User: The target is a dinitrogenase iron-molybdenum cofactor biosynthesis domain-containing protein from the Bacteroidota/Chlorobiota group.

Target sequence: MKIIVTSTGKQLSSPFDLRFGRAAYLCLYDEKTGEINFIENKNAETNAGVGIQTAEKMAELGVGKVISGDFGPKAKSLLDKFNIQMVVLQNGNNTIQDIINKLKV

Starting minibinder, 83 residues: SRLLREVVLKDKETGDRYLVRQEEVPSNDSPESMLIIFTAFLGGEPVVTIDNLFPKTASQREIEAGIMPLLLGLLGVPEYEVQ

The two are predicted to dock like this:
Amino acid sequence: MKIIVTSTGKQLSSPFDLRFGRAAYLCLYDEKTGEINFIENKNAETNAGVGIQTAEKMAELGVGKVISGDFGPKAKSLLDKFNIQMVVLQNGNNTIQDIINKLKV
Amino acid sequence: SRLLREVVLKDKETGDRYLVRQEEVPSNDSPESMLIIFTAFLGGEPVVTIDNLFPKTASQREIEAGIMPLLLGLLGVPEYEVQ
């Protein structure tokens, strides 16, 4: 399964980004291969519909699960429609590495 | 949302107590399915929320099997006791 974790930066040591739509980076983690890639979220720079655009990006990437801190209601509706599981972490004190480690068995 | 269950889990390693709340969200778009939401609270504050779509015919065991391993992993709780 491909998983997105929203990130403030492009390093595994980067803090988790609580923002879904305006997250600076998207950490793409492939559970099957262990591959980790950081993608700059160019939607974070737009003024309108940012949560919708980011949710559409999740579907384009073939993501099954998204981990973030705050999903807007329109983004939630789209992610539900796309059958993408939402995970909300309310504490931003984790690094991306911390979250990936918690996803491993 | 409709509250379905609440349980308290105690982390065997740390002694931390998590309230785990299970809710159902009414669905206008999927009459054969239900959206289930689990929220774990520590010290009265939500720390993890996970949703998942289930058939309305899903048993409680199937719902828990679909959500609890991920919830416990994200909480960092390898072993727990139900209170």

Where do they meet?

Model: The binder's fourth strand runs along a target strand, with binder V47, T49 and D51 making backbone hydrogen bonds to target Q90, V88 and M86, respectively. From the binder's helix, L70 rests against target K65 and L74 against target L89. All structures and outcomes here are computed, not measured.

Each design adds binder mutations to the parent sequence, meaning the best design so far.

User: Would I50V with L74S make the binder better?

Model: Probably not; it looks far worse. In the parent sequence, I50 lies against target Q85 and V87, while L74 covers target L89. Both mutations remove nonpolar surface, which may undermine this patch, but the variant has no reliable predicted placement and neither can be blamed alone.

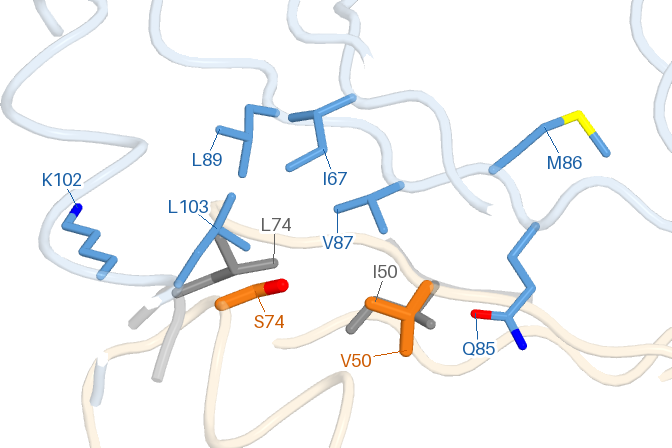
I50V and L74S near target Q85, V87 and L89, with old side chains gray, new ones orange and target residues blue. These views use one predicted model apiece and draw its polar contacts as dashes; the description keeps to bonds found in a majority of the models.

User: Is the P46T, V48R variant a stronger binder than the parent sequence?

Model: No, it is predicted to be far weaker. On the fourth strand, P46 originally contacts target Q90, and V48 contacts target L89 and Q90. A long, charged arginine may suit the neighborhood of that leucine poorly, although the proline changes too and the new arrangement is uncertain.

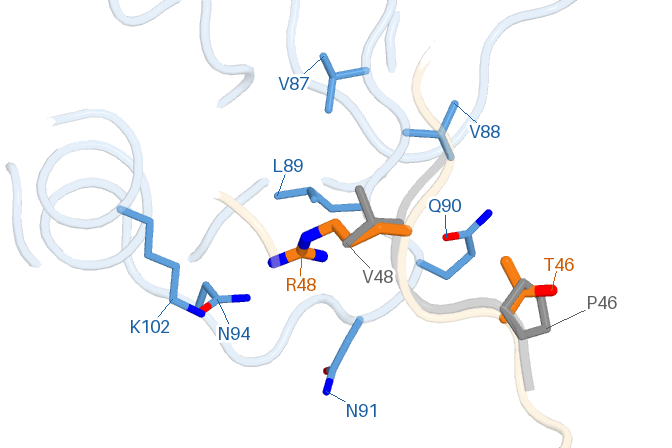
P46T and V48R, overlaid on the parent's pose, near target L89 and Q90.

User: Does T49H leave binding unchanged?

Model: No, predicted binding drops sharply. Besides its backbone bond, T49 leans on target V88 and hydrogen-bonds to target Q90. Histidine replaces a strand-favoring, beta-branched side chain with a ring and may disturb the pairing, though no dependable complex emerges to confirm this.

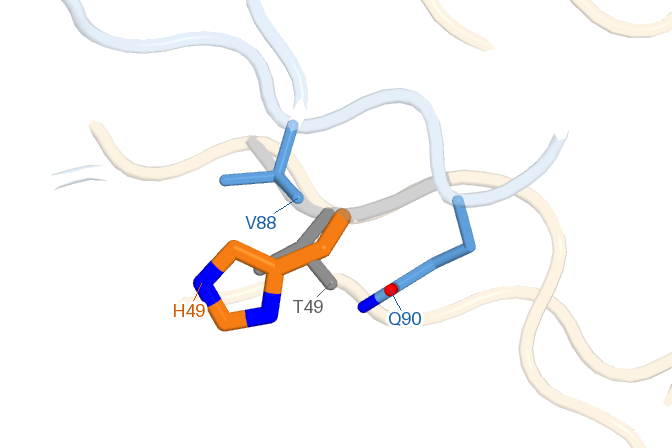
T49H beside target V88 and Q90.

User: Estimate whether V48M with T49I improves, impairs, or maintains binding.

Model: It likely maintains binding, so the parent sequence stays. M48 keeps the contact with target L89, and I49 keeps both the backbone bond and the packing with target V88. Both positions lose their hydrogen bonds to target Q90, apparently at little net cost.

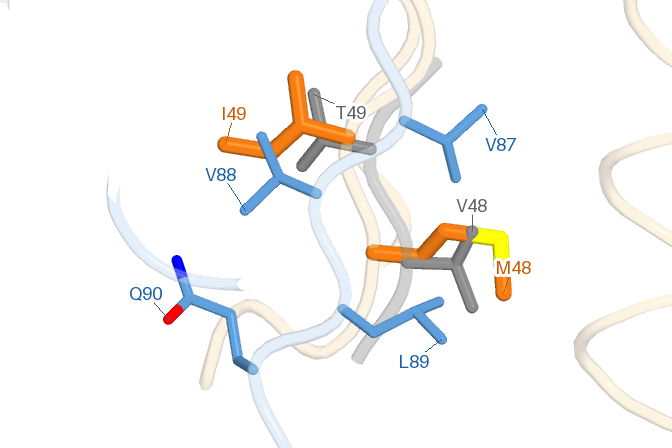
V48M and T49I beside target V88, L89 and Q90.

User: Would V48L with L74Y make a better binder?

Model: Probably not; the prediction is much worse. V48 on the strand and L74 on the helix both meet target L89 in the parent sequence. Enlarging them together may crowd that shared space, but the variant cannot be placed reliably enough to tell.

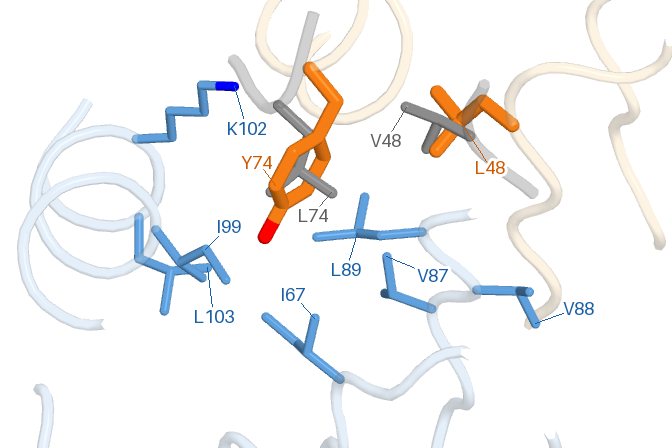
V48L and L74Y near target V87, L89 and L103.

User: Is T49I alone stronger than the parent sequence?

Model: No, it is predicted to be equivalent. Isoleucine preserves the contacts with target V88 and gives up the hydrogen bond to target Q90, while binder I50 loses contact with target Q85. Since isoleucine is beta-branched like threonine and unlike histidine, shape seems to matter more here than the hydroxyl.

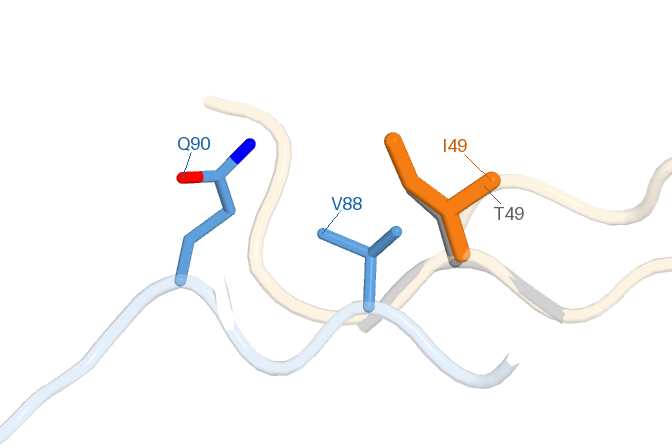
T49I beside target V88 and Q90.

User: Do V8T and V47Q leave binding unchanged?

Model: Yes, computed binding is about the same, and the starting design remains the parent sequence. Position 8, on the first strand, has no consistent target contact either way. Q47 retains the backbone bond to target Q90, which needs no particular side chain, though binder I50 again loses target Q85.

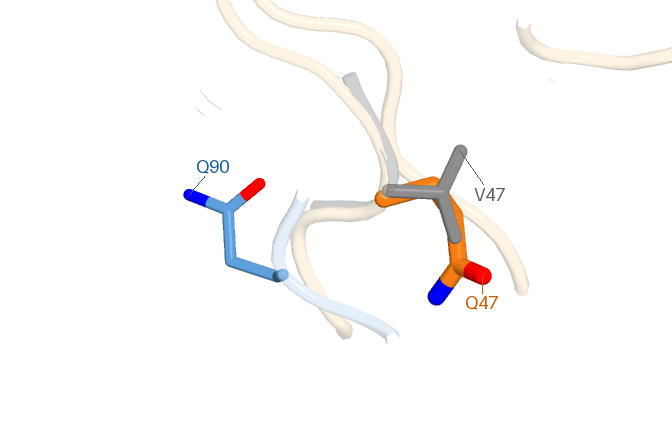
V47Q beside target Q90.

User: Is L53R likely to improve, impair, or maintain binding?

Model: It is predicted to improve binding greatly. On the fourth strand, leucine only grazes target N83, whereas arginine forms a salt bridge with target D80. The close approach of binder D51 to that same acid disappears, as does the contact of binder I50 with target Q85. Better charge pairing plausibly explains the gain, and L53R joins the parent sequence.

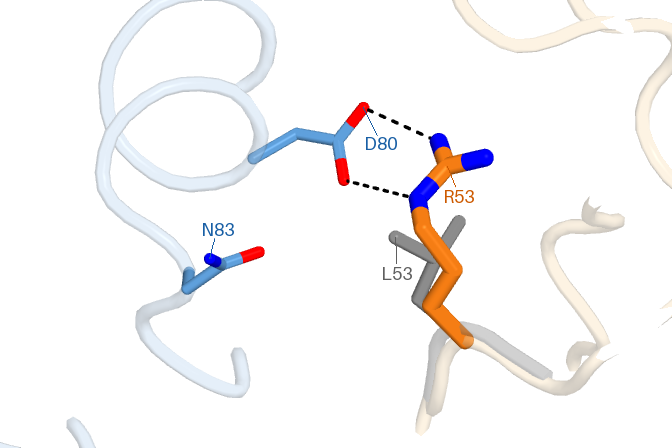
L53R near target D80 and N83.

User: Would L70T make the binder better?

Model: Probably, yes; it looks better and is carried forward. This helix position goes from resting against target K65 to hydrogen-bonding with it, suggesting that a small polar group suits the lysine. Elsewhere, binder I50 and N52 gain contacts with target Q85, while binder T49 loses its packing against target V88 and binder D51 loses some hydrogen bonding to target Q85 and M86.

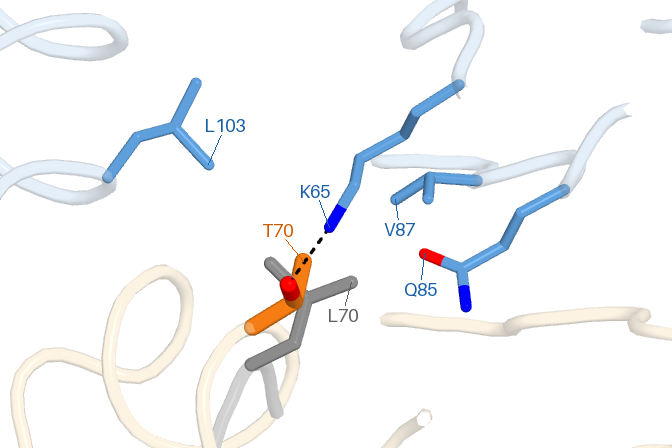
L70T near target K65, Q85 and V87.

User: Is the V48W, I50M variant stronger than this parent sequence?

Model: No, it is modelled as far weaker. V48 sits at the edge of target V87, V88 and L89, and I50 fits against target Q85 and V87. The added bulk may keep the strands apart, although the resulting geometry is unreliable and the mutations' effects cannot be separated.

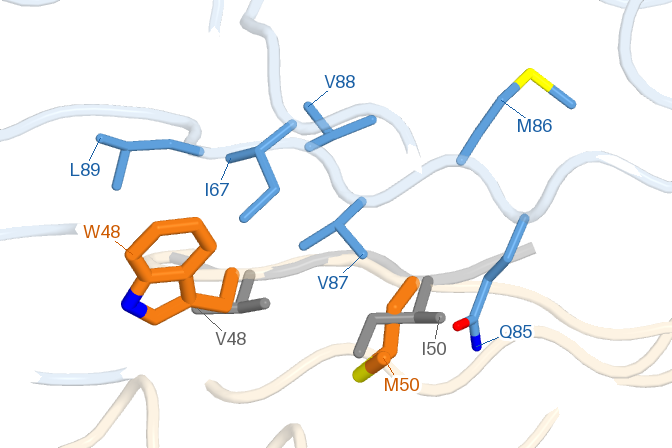
V48W and I50M near target Q85, V87 and L89.

User: Does T49V leave binding unchanged?

Model: Yes, essentially unchanged in the prediction, so T49 stays. Valine has nearly the shape of threonine and keeps the backbone bond to target V88, which again suggests that the hydroxyl is dispensable.

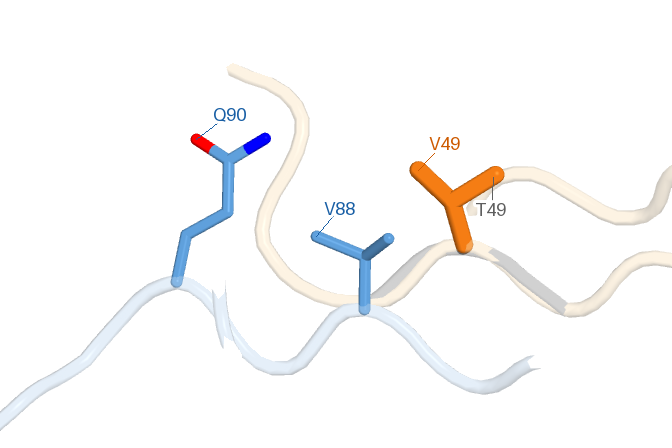
T49V beside target V88 and Q90.

User: Estimate whether I37R with V47Q improves, impairs, or maintains binding.

Model: It is expected to improve binding, and both mutations enter the parent sequence. Q47 keeps the backbone bond to target Q90. On the third strand, I37 has no lasting target contact, while R37 comes near target K76, normally an unfavorable meeting of positive charges. These contacts do not explain the gain, and neither mutation is isolated here.

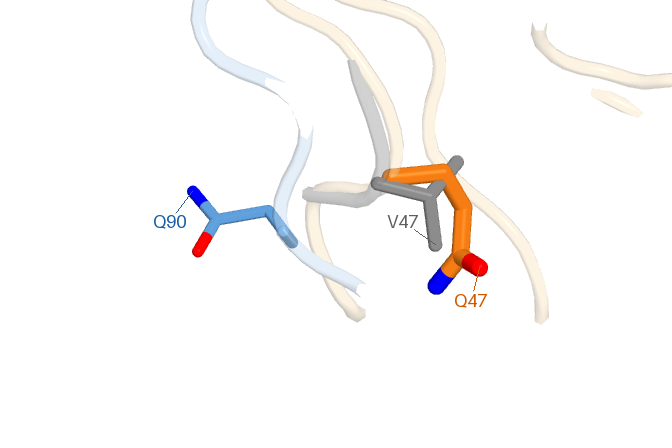
V47Q next to target Q90.

User: Would L35Y make the binder better?

Model: Probably not; it looks worse. On the third strand, L35 lies against target D80. Tyrosine keeps that contact and reaches target M86, while binder S27, P46 and R53 gain contacts with target D80, Q90 and N83, respectively. The ring may fit awkwardly, but the added contacts offer no clear reason for the decline.

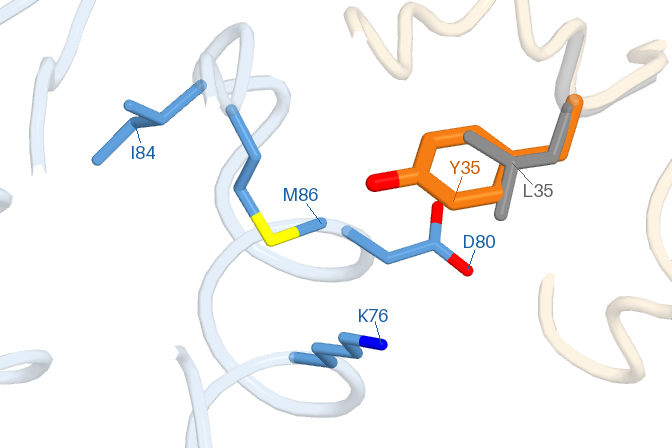
L35Y near target K76, D80 and M86.

User: Is the P46I variant a stronger binder than the parent sequence?

Model: No, it is predicted to be equivalent, so proline stays. Isoleucine turns a glancing contact with target Q90 into a fuller one. Extra nonpolar surface against a polar glutamine may simply be worth little.

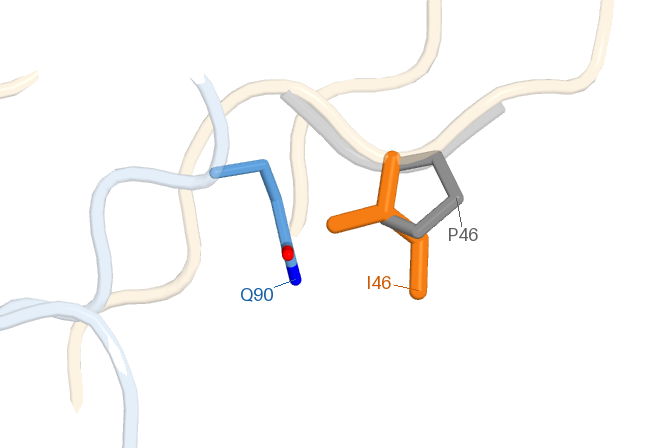
P46I beside target Q90.

User: Does G73A leave binding unchanged?

Model: Yes, modelled binding is about level, and glycine stays. Either residue at this helix position only brushes target K102, so the added methyl seems to have little to engage. Binder P46 gains contact with target Q90 without evident benefit.

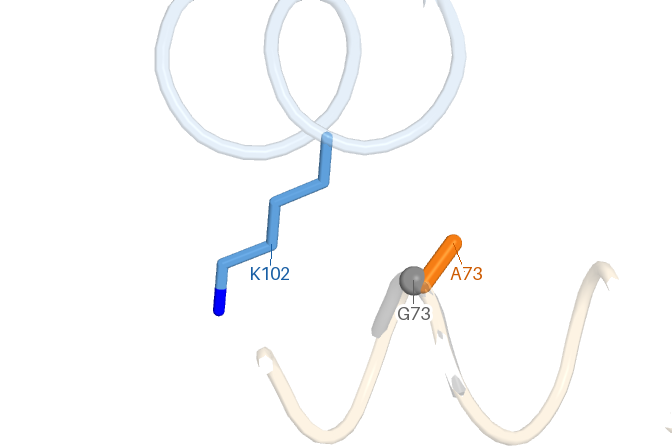
G73A near target K102.

User: Should L35Y with N52G improve, impair, or maintain binding?

Model: It is expected to impair binding. Y35 still meets target D80, but glycine removes the side chain with which N52 engages target Q85, and binder I50 loses that glutamine too. Binder R53 trades its salt bridge for hydrogen bonds to the backbone of target D80 and K81 and contact with target N83. These losses could matter, but L35Y is also worse alone, so the share due to N52G is unclear.

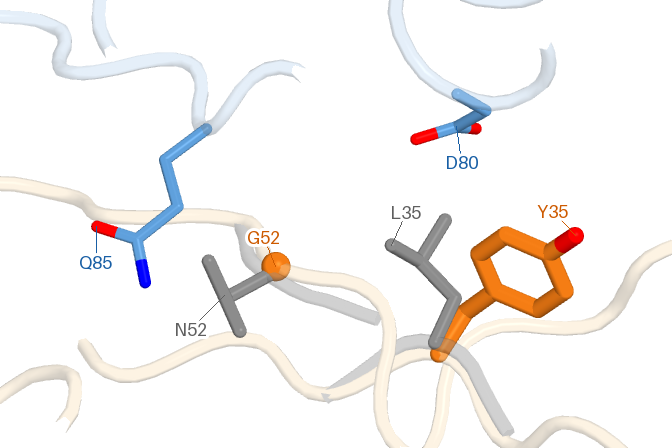
L35Y and N52G near target D80 and Q85.

User: Would I67Y, on the binder's helix, make it better?

Model: Probably not; it looks worse. Binder I67 makes slight contact with target Q85, while tyrosine finds no stable partner on the target. Binder P46 gains contact with target Q90. The ring might disturb how the helix sits, but the interface contacts do not settle the cause.

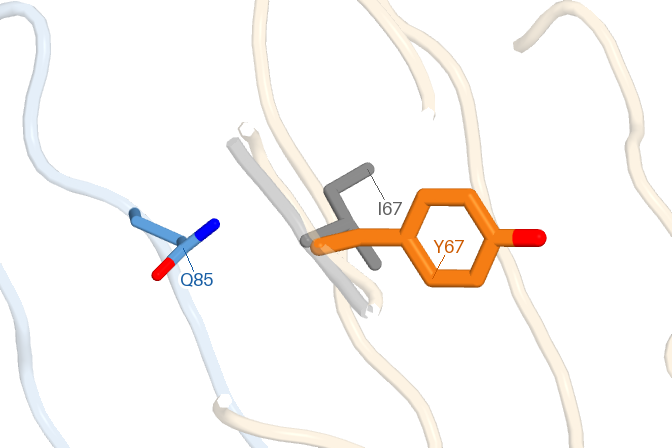
Binder I67Y near target Q85.

User: Is the I67V variant stronger than the parent sequence?

Model: No, it is computed to be equivalent, and isoleucine stays. Valine keeps the same light touch on target Q85. Set beside tyrosine, this suggests that a compact aliphatic side chain suits the position.

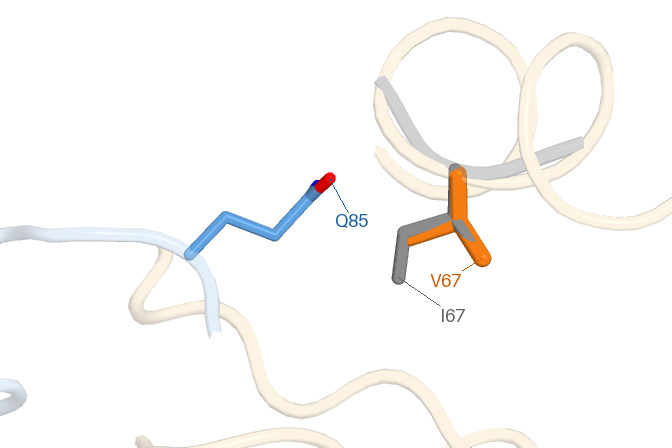
Binder I67V near target Q85.

User: Do I50W and L74F leave binding unchanged?

Model: No, predicted binding falls steeply. In the parent sequence, I50 sits against target Q85 and V87, and L74 against target L89 and L103. The aromatic replacements are still hydrophobic but may be too large for this patch. With no trustworthy bound arrangement, that remains an inference about the pair.

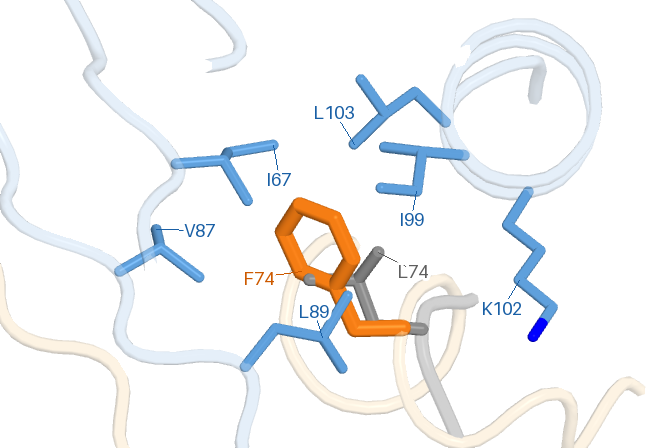
L74F, overlaid on the parent's pose, near target V87, L89 and L103.

User: Which design is best overall?

Model: The one carrying I37R, V47Q, L53R and L70T. It is predicted to bind far better than the starting design, and its interface is modelled with confidence.

Final sequence: SRLLREVVLKDKETGDRYLVRQEEVPSNDSPESMLIRFTAFLGGEPQVTIDNRFPKTASQREIEAGIMPTLLGLLGVPEYEVQ

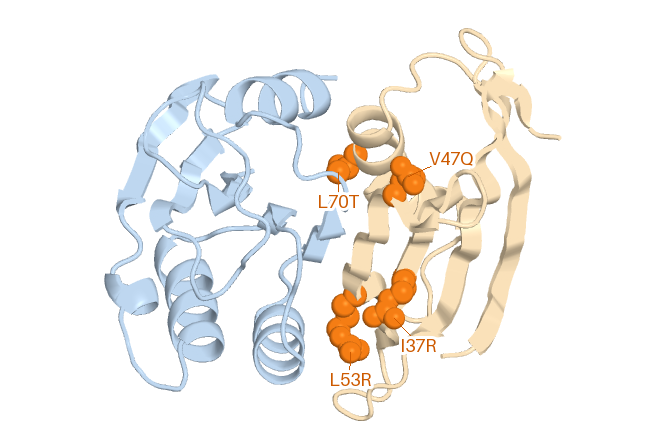
The final complex, with the target pale blue, the binder pale orange and the side chains of I37R, V47Q, L53R and L70T as orange spheres.

User: What does this target want from a binder?

Model: The predictions favor a paired strand, with binder positions 47, 49 and 51 bonding to the backbone of target Q90, V88 and M86. Position 47 accepts valine or glutamine. Position 49 accepts beta-branched threonine, valine or isoleucine, but fares very badly with histidine.

Beside that pairing, they favor moderately sized aliphatic residues at binder V48, I50 and L74, facing target V87, L89 and L103. Methionine is tolerated at 48 alongside T49I, but every other design altering this group is far worse. All involve paired mutations, so the warning against aromatic bulk, charge or lost nonpolar surface applies to the group as a whole.

Around this core, they favor matched polar partners: above all an arginine at binder 53 for target D80, then a threonine at 70 for target K65. Binder N52 hydrogen-bonds to target Q85 and is reasonable to keep, as is the R37 and Q47 pair, though its benefit is unexplained. The predictions argue against tyrosine at binder 35 or 67, and show no gain from isoleucine at 46 or alanine at 73.